# Substitutions in an antibody Fv against a bacterial DUF433 protein

The target was a bacterial DUF433 domain-containing protein: MVQPNLIIRDHEILGGTPVFAGTRVPVQTLFDYLEGGYSLQEFLDDFPTVHRDQAVGVLEQLKQMLLTQPV

The starting Fv, with heavy (HC) and light (LC) chains each numbered sequentially, was: VH: QVQLVQSGAEVKKPGSSVKVSCKASGGSFANRVLSWVRQAPGQGLEYLGEVIPKPQSTNYNKKFKGRVTITADKSTSTAYMELSSLRSEDTAVYYCARLDNDDSESEYAEQYWGQGTMVTVSS VL: DVVMTQSPLSLPVTLGQPASISCRSSQSLRLSPDDTLLNWFQQRPGQSPRRLIYKVSNRDSGVPDRFSGSGSGTDFTLKISRVEAEDVGVYYCMQDLNFPATFGQGTKLEIK

Co-folded model of the target and the binder:
């Protein structure tokens, strides 16, 4: 399955901080929410420019990296 | 009808610190970016930094290099901006603002500003 | 930081006449094909700033339709089709693409 481009690193957007594509919402903000005990739905409600499939896609990419990462 | 009410004017000596409060009422507080902007007398606007109260996420203008600390207390719906090592050029009106520009819901582009807090730094 | 340059800095206008303010950024403000993060603010004497326009051309709630914004990339314009007495104040452009957000120097609009 083709994975869409979910993240943009552009030095003209937040100094190159990874953001969800088409937004200026840092990917770090999703992790700040989850690590702070907030749900994915709460993050999406607070950042409506980020679509669920983008946020889930980032989590799926991380999962695949961790589960298939050579040691 | 969100209202942002700031603490009163302050007169400070160089080298001291100031802490300005910004209390939100009439709406949600924790889930939106709260910005701090200042304006020196007769001058333009300058962005200091921001906080998202829920995750406690902050970002600071590097011009101030550790002199600015922004905090938020969800239980009182109040944000604070502290500026340390004050200099005469820090004399300004300090504003808190909510500048919601999430227009994916096309009917709502909302903004709210505090009334401003004059901070005067003089010897 | 992104430098925002406004022109003119002082704008005397006769009541009922049009006014135009230019803003140039030191980098493109385009986030995506549909979004360019350029805003316009008004500050009336003795008041807090008020956003008039976001994303180049969208008027905030309660902003009269005599205010319009246009432009793309690095060059932007705020127009007032017919200046009214209540329009006196200072106008700022602002970019919100690259942190920190930065403002132009301001354009002081006065009735002559």
């Amino acid at each position: 399955m083709v994975q869409p481009n979910l993240i943009i690193r552009d030095h003209e957007i937040l100094g190159g901080t990874p953001v969800f594509a088409g937004t200026r919402v840092p990917v770090q903000t999703l992790f700040d929410y989850l690590e702070g005990g907030y749900s994915l739905q709460e993050f999406l409600d607070d950042f409506p420019t980020v679509h669920r499939d983008q946020a889930v896609g980032v989590l799926e990419q991380l999962k695949q990296m961790l589960l298939t990462q050579p040691v | 009808q969100v209202q942002l009410v700031q603490s009163g004017a302050e007169v400070k000596k160089p080298g001291s610190s100031v802490k300005v409060s910004c209390k939100a009422s009439g709406g949600s507080f924790a889930n939106r970016v709260l910005s701090w902007v200042r304006q020196a007398p007769g001058q333009g606007l300058e962005y200091l930094g921001e906080v998202i109260p829920k995750p406690q996420s902050t970002n600071y203008n590097k011009k101030f290099k550790g002199r600015v600390t922004i905090t938020a207390d969800k239980s009182t719906s109040t944000a604070y901006m502290e500026l340390s090592s004050l200099r005469s050029e820090d004399t300004a009106v300090y504003y808190c603002a909510r500048l919601d520009n999430d227009d994916s819901e096309s009917e709502y582009a909302e903004q709210y500003w505090g009334q401003g807090t004059m901070v005067t730094v003089s010897s | 930081d992104v430098v925002m340059t406004q022109s003119p800095l002082s704008l005397p206008v006769t009541l009922g006449q049009p006014a135009s303010i230019s803003c140039r950024s030191s980098q493109s403000l385009r986030l995506s094909p549909d979004d360019t993060l350029l805003n316009w603010f008004q500050q009336r004497p003795g008041q807090s700033p008020r956003r008039l326009i976001y994303k180049v051309s969208n008027r905030d709630s309660g902003v009269p339709d005599r205010f319009s914004g246009s432009g793309s990339g690095t060059d932007f314009t705020l127009k007032i089709s017919r200046v009214e007495a209540e329009d006196v104040g200072v106008y700022y452009c602002m970019q919100d693409l690259n942190f920190p957000a930065t403002f132009g120097q301001g354009t002081k609009l006065e009735i002559k």

Every structure and binding outcome below is a prediction from a modelled interface, and none was measured.

1. The first design introduced HC P55E in CDR-H2. The starting Fv, which served as the reference, had no reliable pose, so the proline's contacts were unknown. Predicted affinity declined. The variant could not be placed reliably either, leaving no contacts to explain the result.

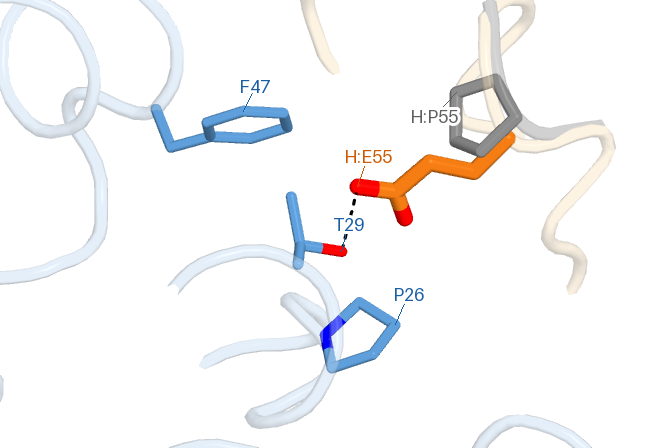
HC P55E with target P26, T29 and F47; in close-ups the old side chain is gray, the new one orange and target residues blue. Each close-up shows one of several predicted models, with close polar atoms joined by dashes; some don't hold up in repeat predictions, and the text doesn't count them.

2. LC L31S replaced a CDR-L1 leucine, also without assignable contacts, with a small polar residue. Taken on its own, the substitution was predicted to disfavor binding. The pose remained uncertain, although the loss of nonpolar surface may have mattered.

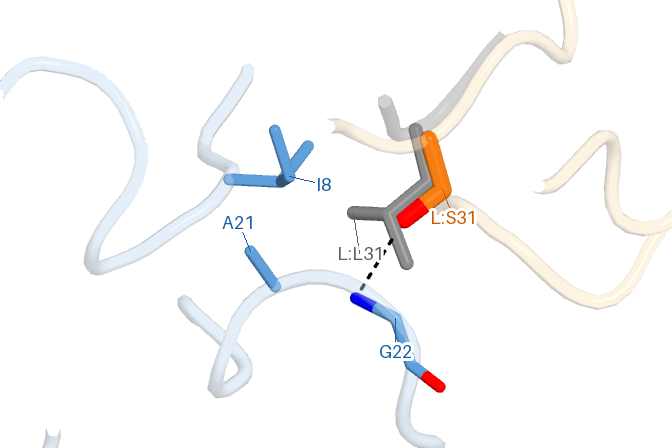
LC L31S with target I8, A21 and G22.

3. HC N31F put an aromatic ring in place of a CDR-H1 asparagine whose partners were undefined. The modelled interaction was undermined. No dependable pose emerged to show why.

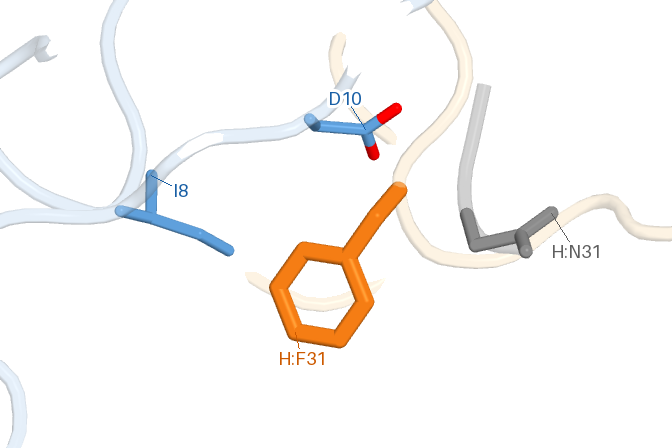
HC N31F with target I8 and D10.

4. HC K54V exchanged a CDR-H2 lysine, likewise without known partners, for a short branched residue. Predicted target engagement was reduced relative to the reference. The complex was still unresolved, so lost charge or reach can only be suggested as the cause.

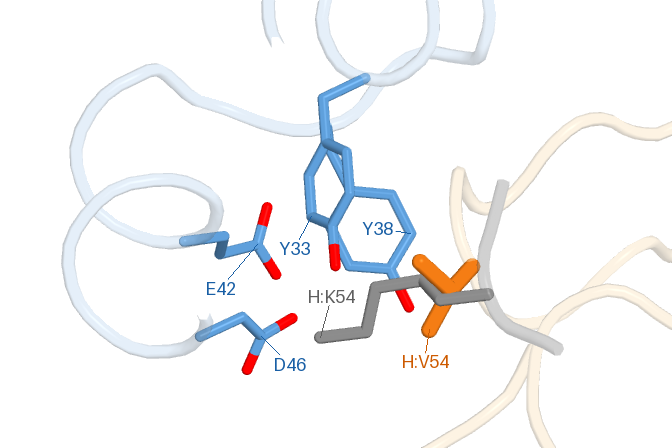
HC K54V with target Y33, Y38, E42 and D46.

5. HC P55I changed the CDR-H2 proline, its contacts still unknown, to isoleucine. The design showed a gain in computed affinity and became the reference. The Fv now adopted a well-defined pose, with HC I55 resting against target D32, Y33 and Y38. An aliphatic side chain probably suited the two tyrosine rings, whereas the earlier glutamate would have brought negative charge close to target D32.

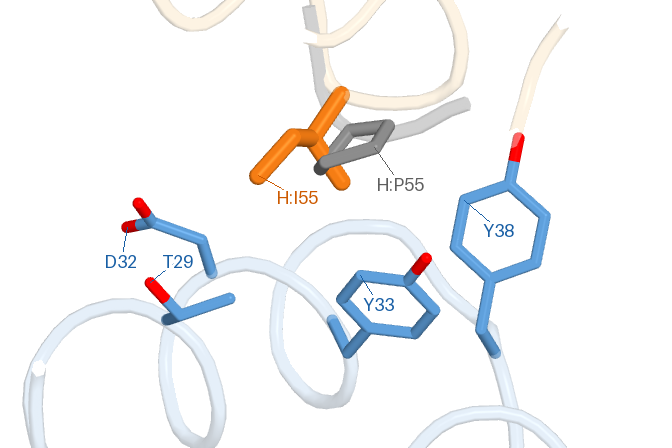
HC P55I with target T29, D32, Y33 and Y38.

6. LC D96E lengthened a CDR-L3 residue whose backbone formed a hydrogen bond to target R24. Predicted binding was essentially unchanged, and the substitution was not retained. Glutamate made the same bond, presumably because a main-chain contact depends little on side-chain length, and it also preserved the negative charge.

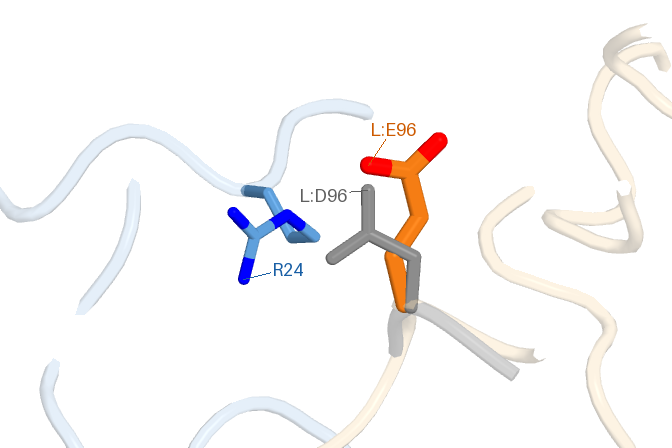
LC D96E with target R24.

7. HC K54N removed a lysine that, in the reference, lay against target Y33 and Y38, hydrogen-bonded through its backbone to Y38 and formed a salt bridge with target D46. Predicted affinity declined steeply. The variant no longer had a reliable pose. Asparagine, like valine before it, is shorter and uncharged, suggesting that the site needed both lysine's hydrocarbon stem for the tyrosines and its positive tip for the aspartate.

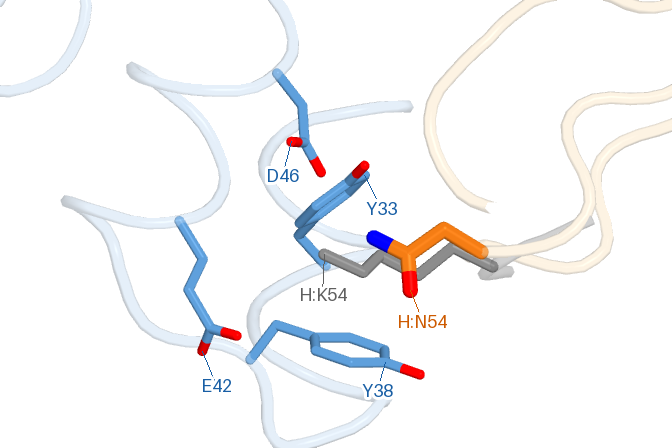
HC K54N with target Y33, Y38, E42 and D46.

8. HC E105P replaced a CDR-H3 glutamate that made no persistent contact with the target. By itself, the substitution was predicted to favor binding, and it joined HC P55I in the reference. The proline packed against target P48. Besides supplying a nonpolar contact, it may have helped by stiffening the loop and removing a negative charge near an acidic stretch of the target.

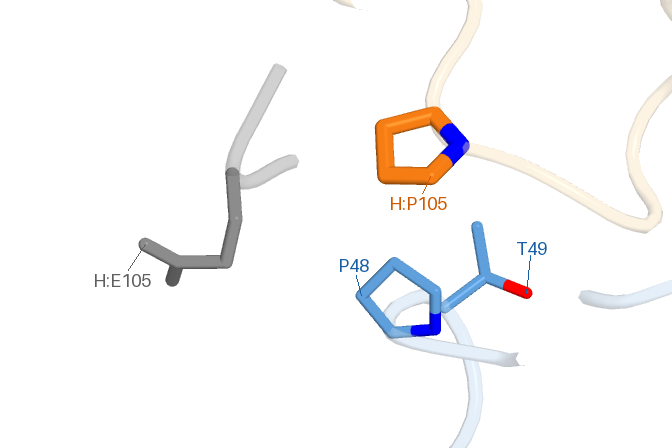
HC E105P with target P48 and T49.

9. HC N31D altered the CDR-H1 asparagine, which now packed against target D46 and formed a hydrogen bond to it. The substitution weakened the modelled interaction. Aspartate only grazed target D46, probably because a hydrogen-bond donor had become a repelling like charge. Phenylalanine could not have donated this bond either, consistent with a preference for the neutral amide.

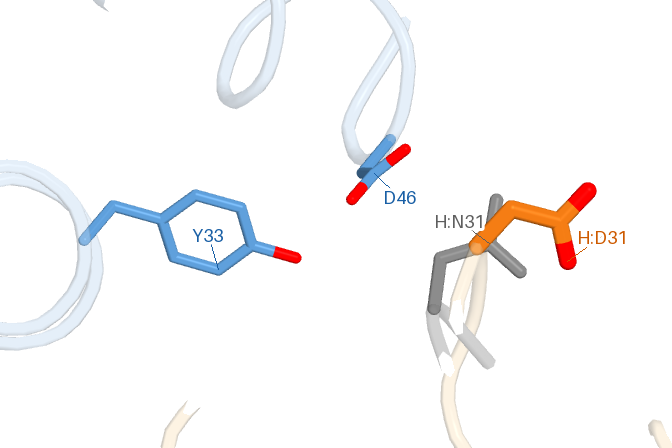
HC N31D with target Y33 and D46.

10. HC S104G removed the side chain of a CDR-H3 serine with no stable target contact. Predicted engagement improved, and the design became the reference. Glycine only brushed target P48, but the neighboring HC P105 gained packing against target D46. The benefit was plausibly indirect, with glycine's backbone freedom letting the proline settle against the target.

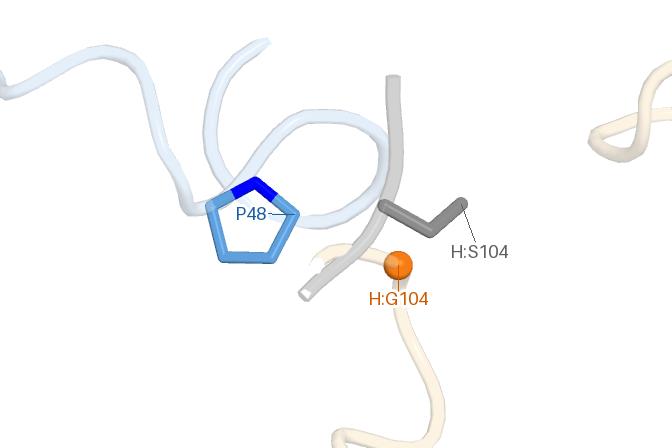
HC S104G with target P48.

11. HC I55H placed an imidazole ring where isoleucine had contacted target D32, Y33 and Y38. The design suffered a large loss in computed affinity. It could not be positioned with confidence, which suggests that a flat, more polar side chain fitted this patch much less well than an aliphatic one.

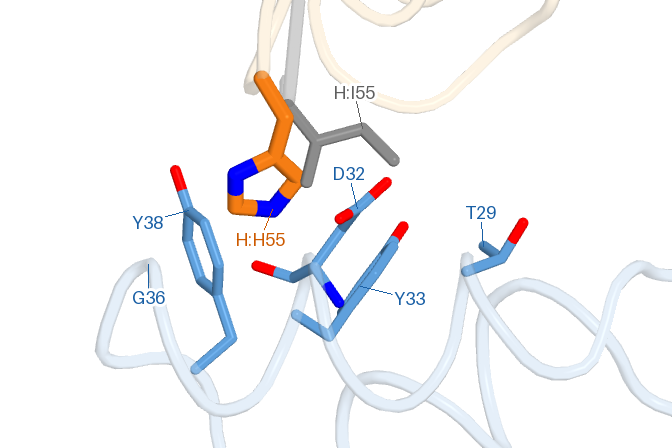
HC I55H with target T29, D32, Y33, G36 and Y38.

12. HC I55V shortened the same isoleucine, seated against target D32, Y33 and Y38, by one carbon. Predicted binding was impaired. Valine kept those partners, while HC R32 gained a hydrogen bond to the backbone of target D46 and LC D96 gained a salt bridge with target R24. However, HC P105 lost its packing against target D46. Less complete nonpolar contact may have outweighed the added polar interactions.

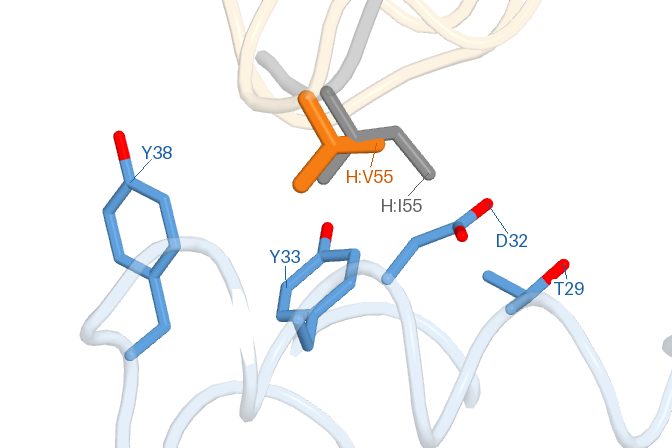
HC I55V with target T29, D32, Y33 and Y38.

13. LC L31D introduced a carboxylate in place of the leucine that nestled among target I13, G22, T23 and R24. Predicted affinity fell far below that of the reference. No trustworthy pose remained. Together with the serine variant, this implied a need for hydrophobic bulk, and the nearby arginine apparently could not repay the cost of burying a charge.

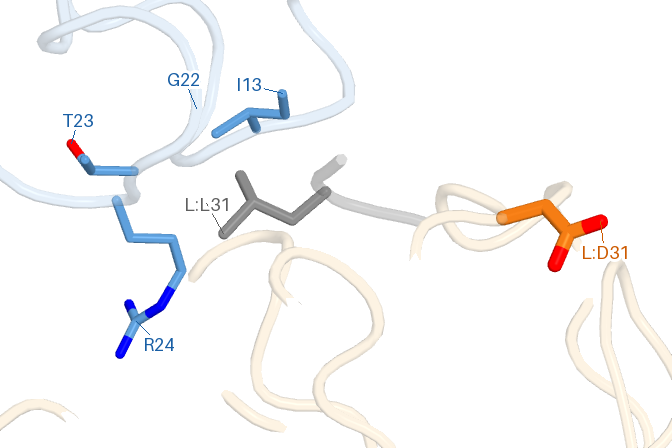
LC L31D with target I13, G22, T23 and R24.

14. LC Q27N shortened a CDR-L1 glutamine that lay against target E12 and hydrogen-bonded to its backbone. In isolation, the substitution was predicted to disfavor binding. Asparagine made only marginal contact with target E12, and LC N98 in CDR-L3 lost its hydrogen bond to the backbone of target H11. Since the amide group was conserved, reach was the likely limitation.

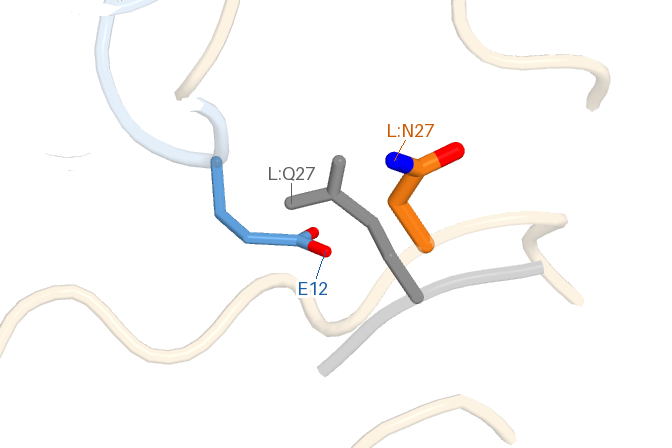
LC Q27N with target E12.

15. LC D60A neutralized a CDR-L2 aspartate that had no lasting contact with the target. The modelled interaction was undermined. Alanine made no lasting contact either, yet HC P105 lost its packing against target D46. An indirect effect is possible, but the local contacts did not explain the result.

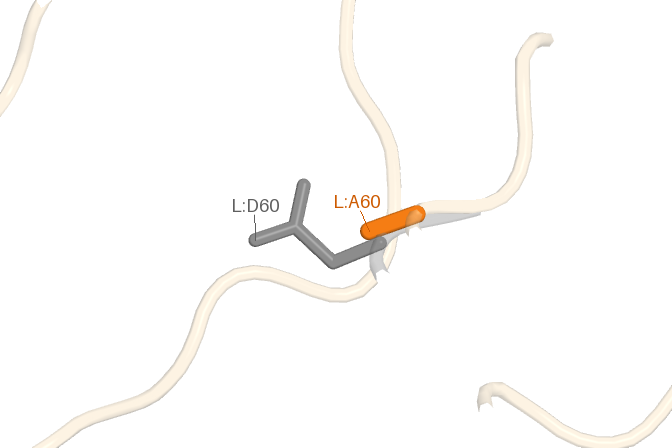
LC D60A, with no target residue near enough to be drawn.

The best design overall was design 10, carrying HC P55I + S104G + E105P, and it was predicted to bind far better than the starting Fv. Its sequence was: VH: QVQLVQSGAEVKKPGSSVKVSCKASGGSFANRVLSWVRQAPGQGLEYLGEVIPKIQSTNYNKKFKGRVTITADKSTSTAYMELSSLRSEDTAVYYCARLDNDDGPSEYAEQYWGQGTMVTVSS VL: DVVMTQSPLSLPVTLGQPASISCRSSQSLRLSPDDTLLNWFQQRPGQSPRRLIYKVSNRDSGVPDRFSGSGSGTDFTLKISRVEAEDVGVYYCMQDLNFPATFGQGTKLEIK

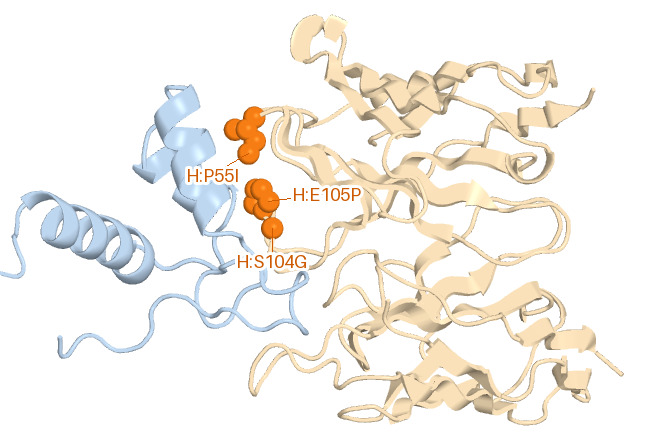
The final complex, with the target pale blue, the Fv pale orange and side chains differing from the start as orange spheres.

Against this target, the predictions favored an HC that covered target Y33 and Y38 and complemented the charge of target D46. This meant isoleucine at HC 55, a long, positively charged lysine at HC 54 and a neutral hydrogen-bond donor at HC 31, with framework HC K74 adding a hydrogen bond to target Y38. In CDR-H3 they favored glycine at HC 104 and proline at HC 105, beside HC D103 on target T49.

In the LC, they favored leucine at position 31 against target I13 and G22 to R24, and a glutamine at position 27 long enough to reach the backbone of target E12. Either acidic residue served at LC 96. LC L37 packed against target R24, and LC L97 and N98 engaged the target loop from H11 to G15, although these positions were not varied.

The largest predicted penalties came from asparagine at HC 54, histidine at HC 55 and aspartate at LC 31. The predictions also disfavored acidic residues at HC 31 or 55, phenylalanine at HC 31, alanine at LC 60, and even a one-carbon shortening of HC I55 or LC Q27.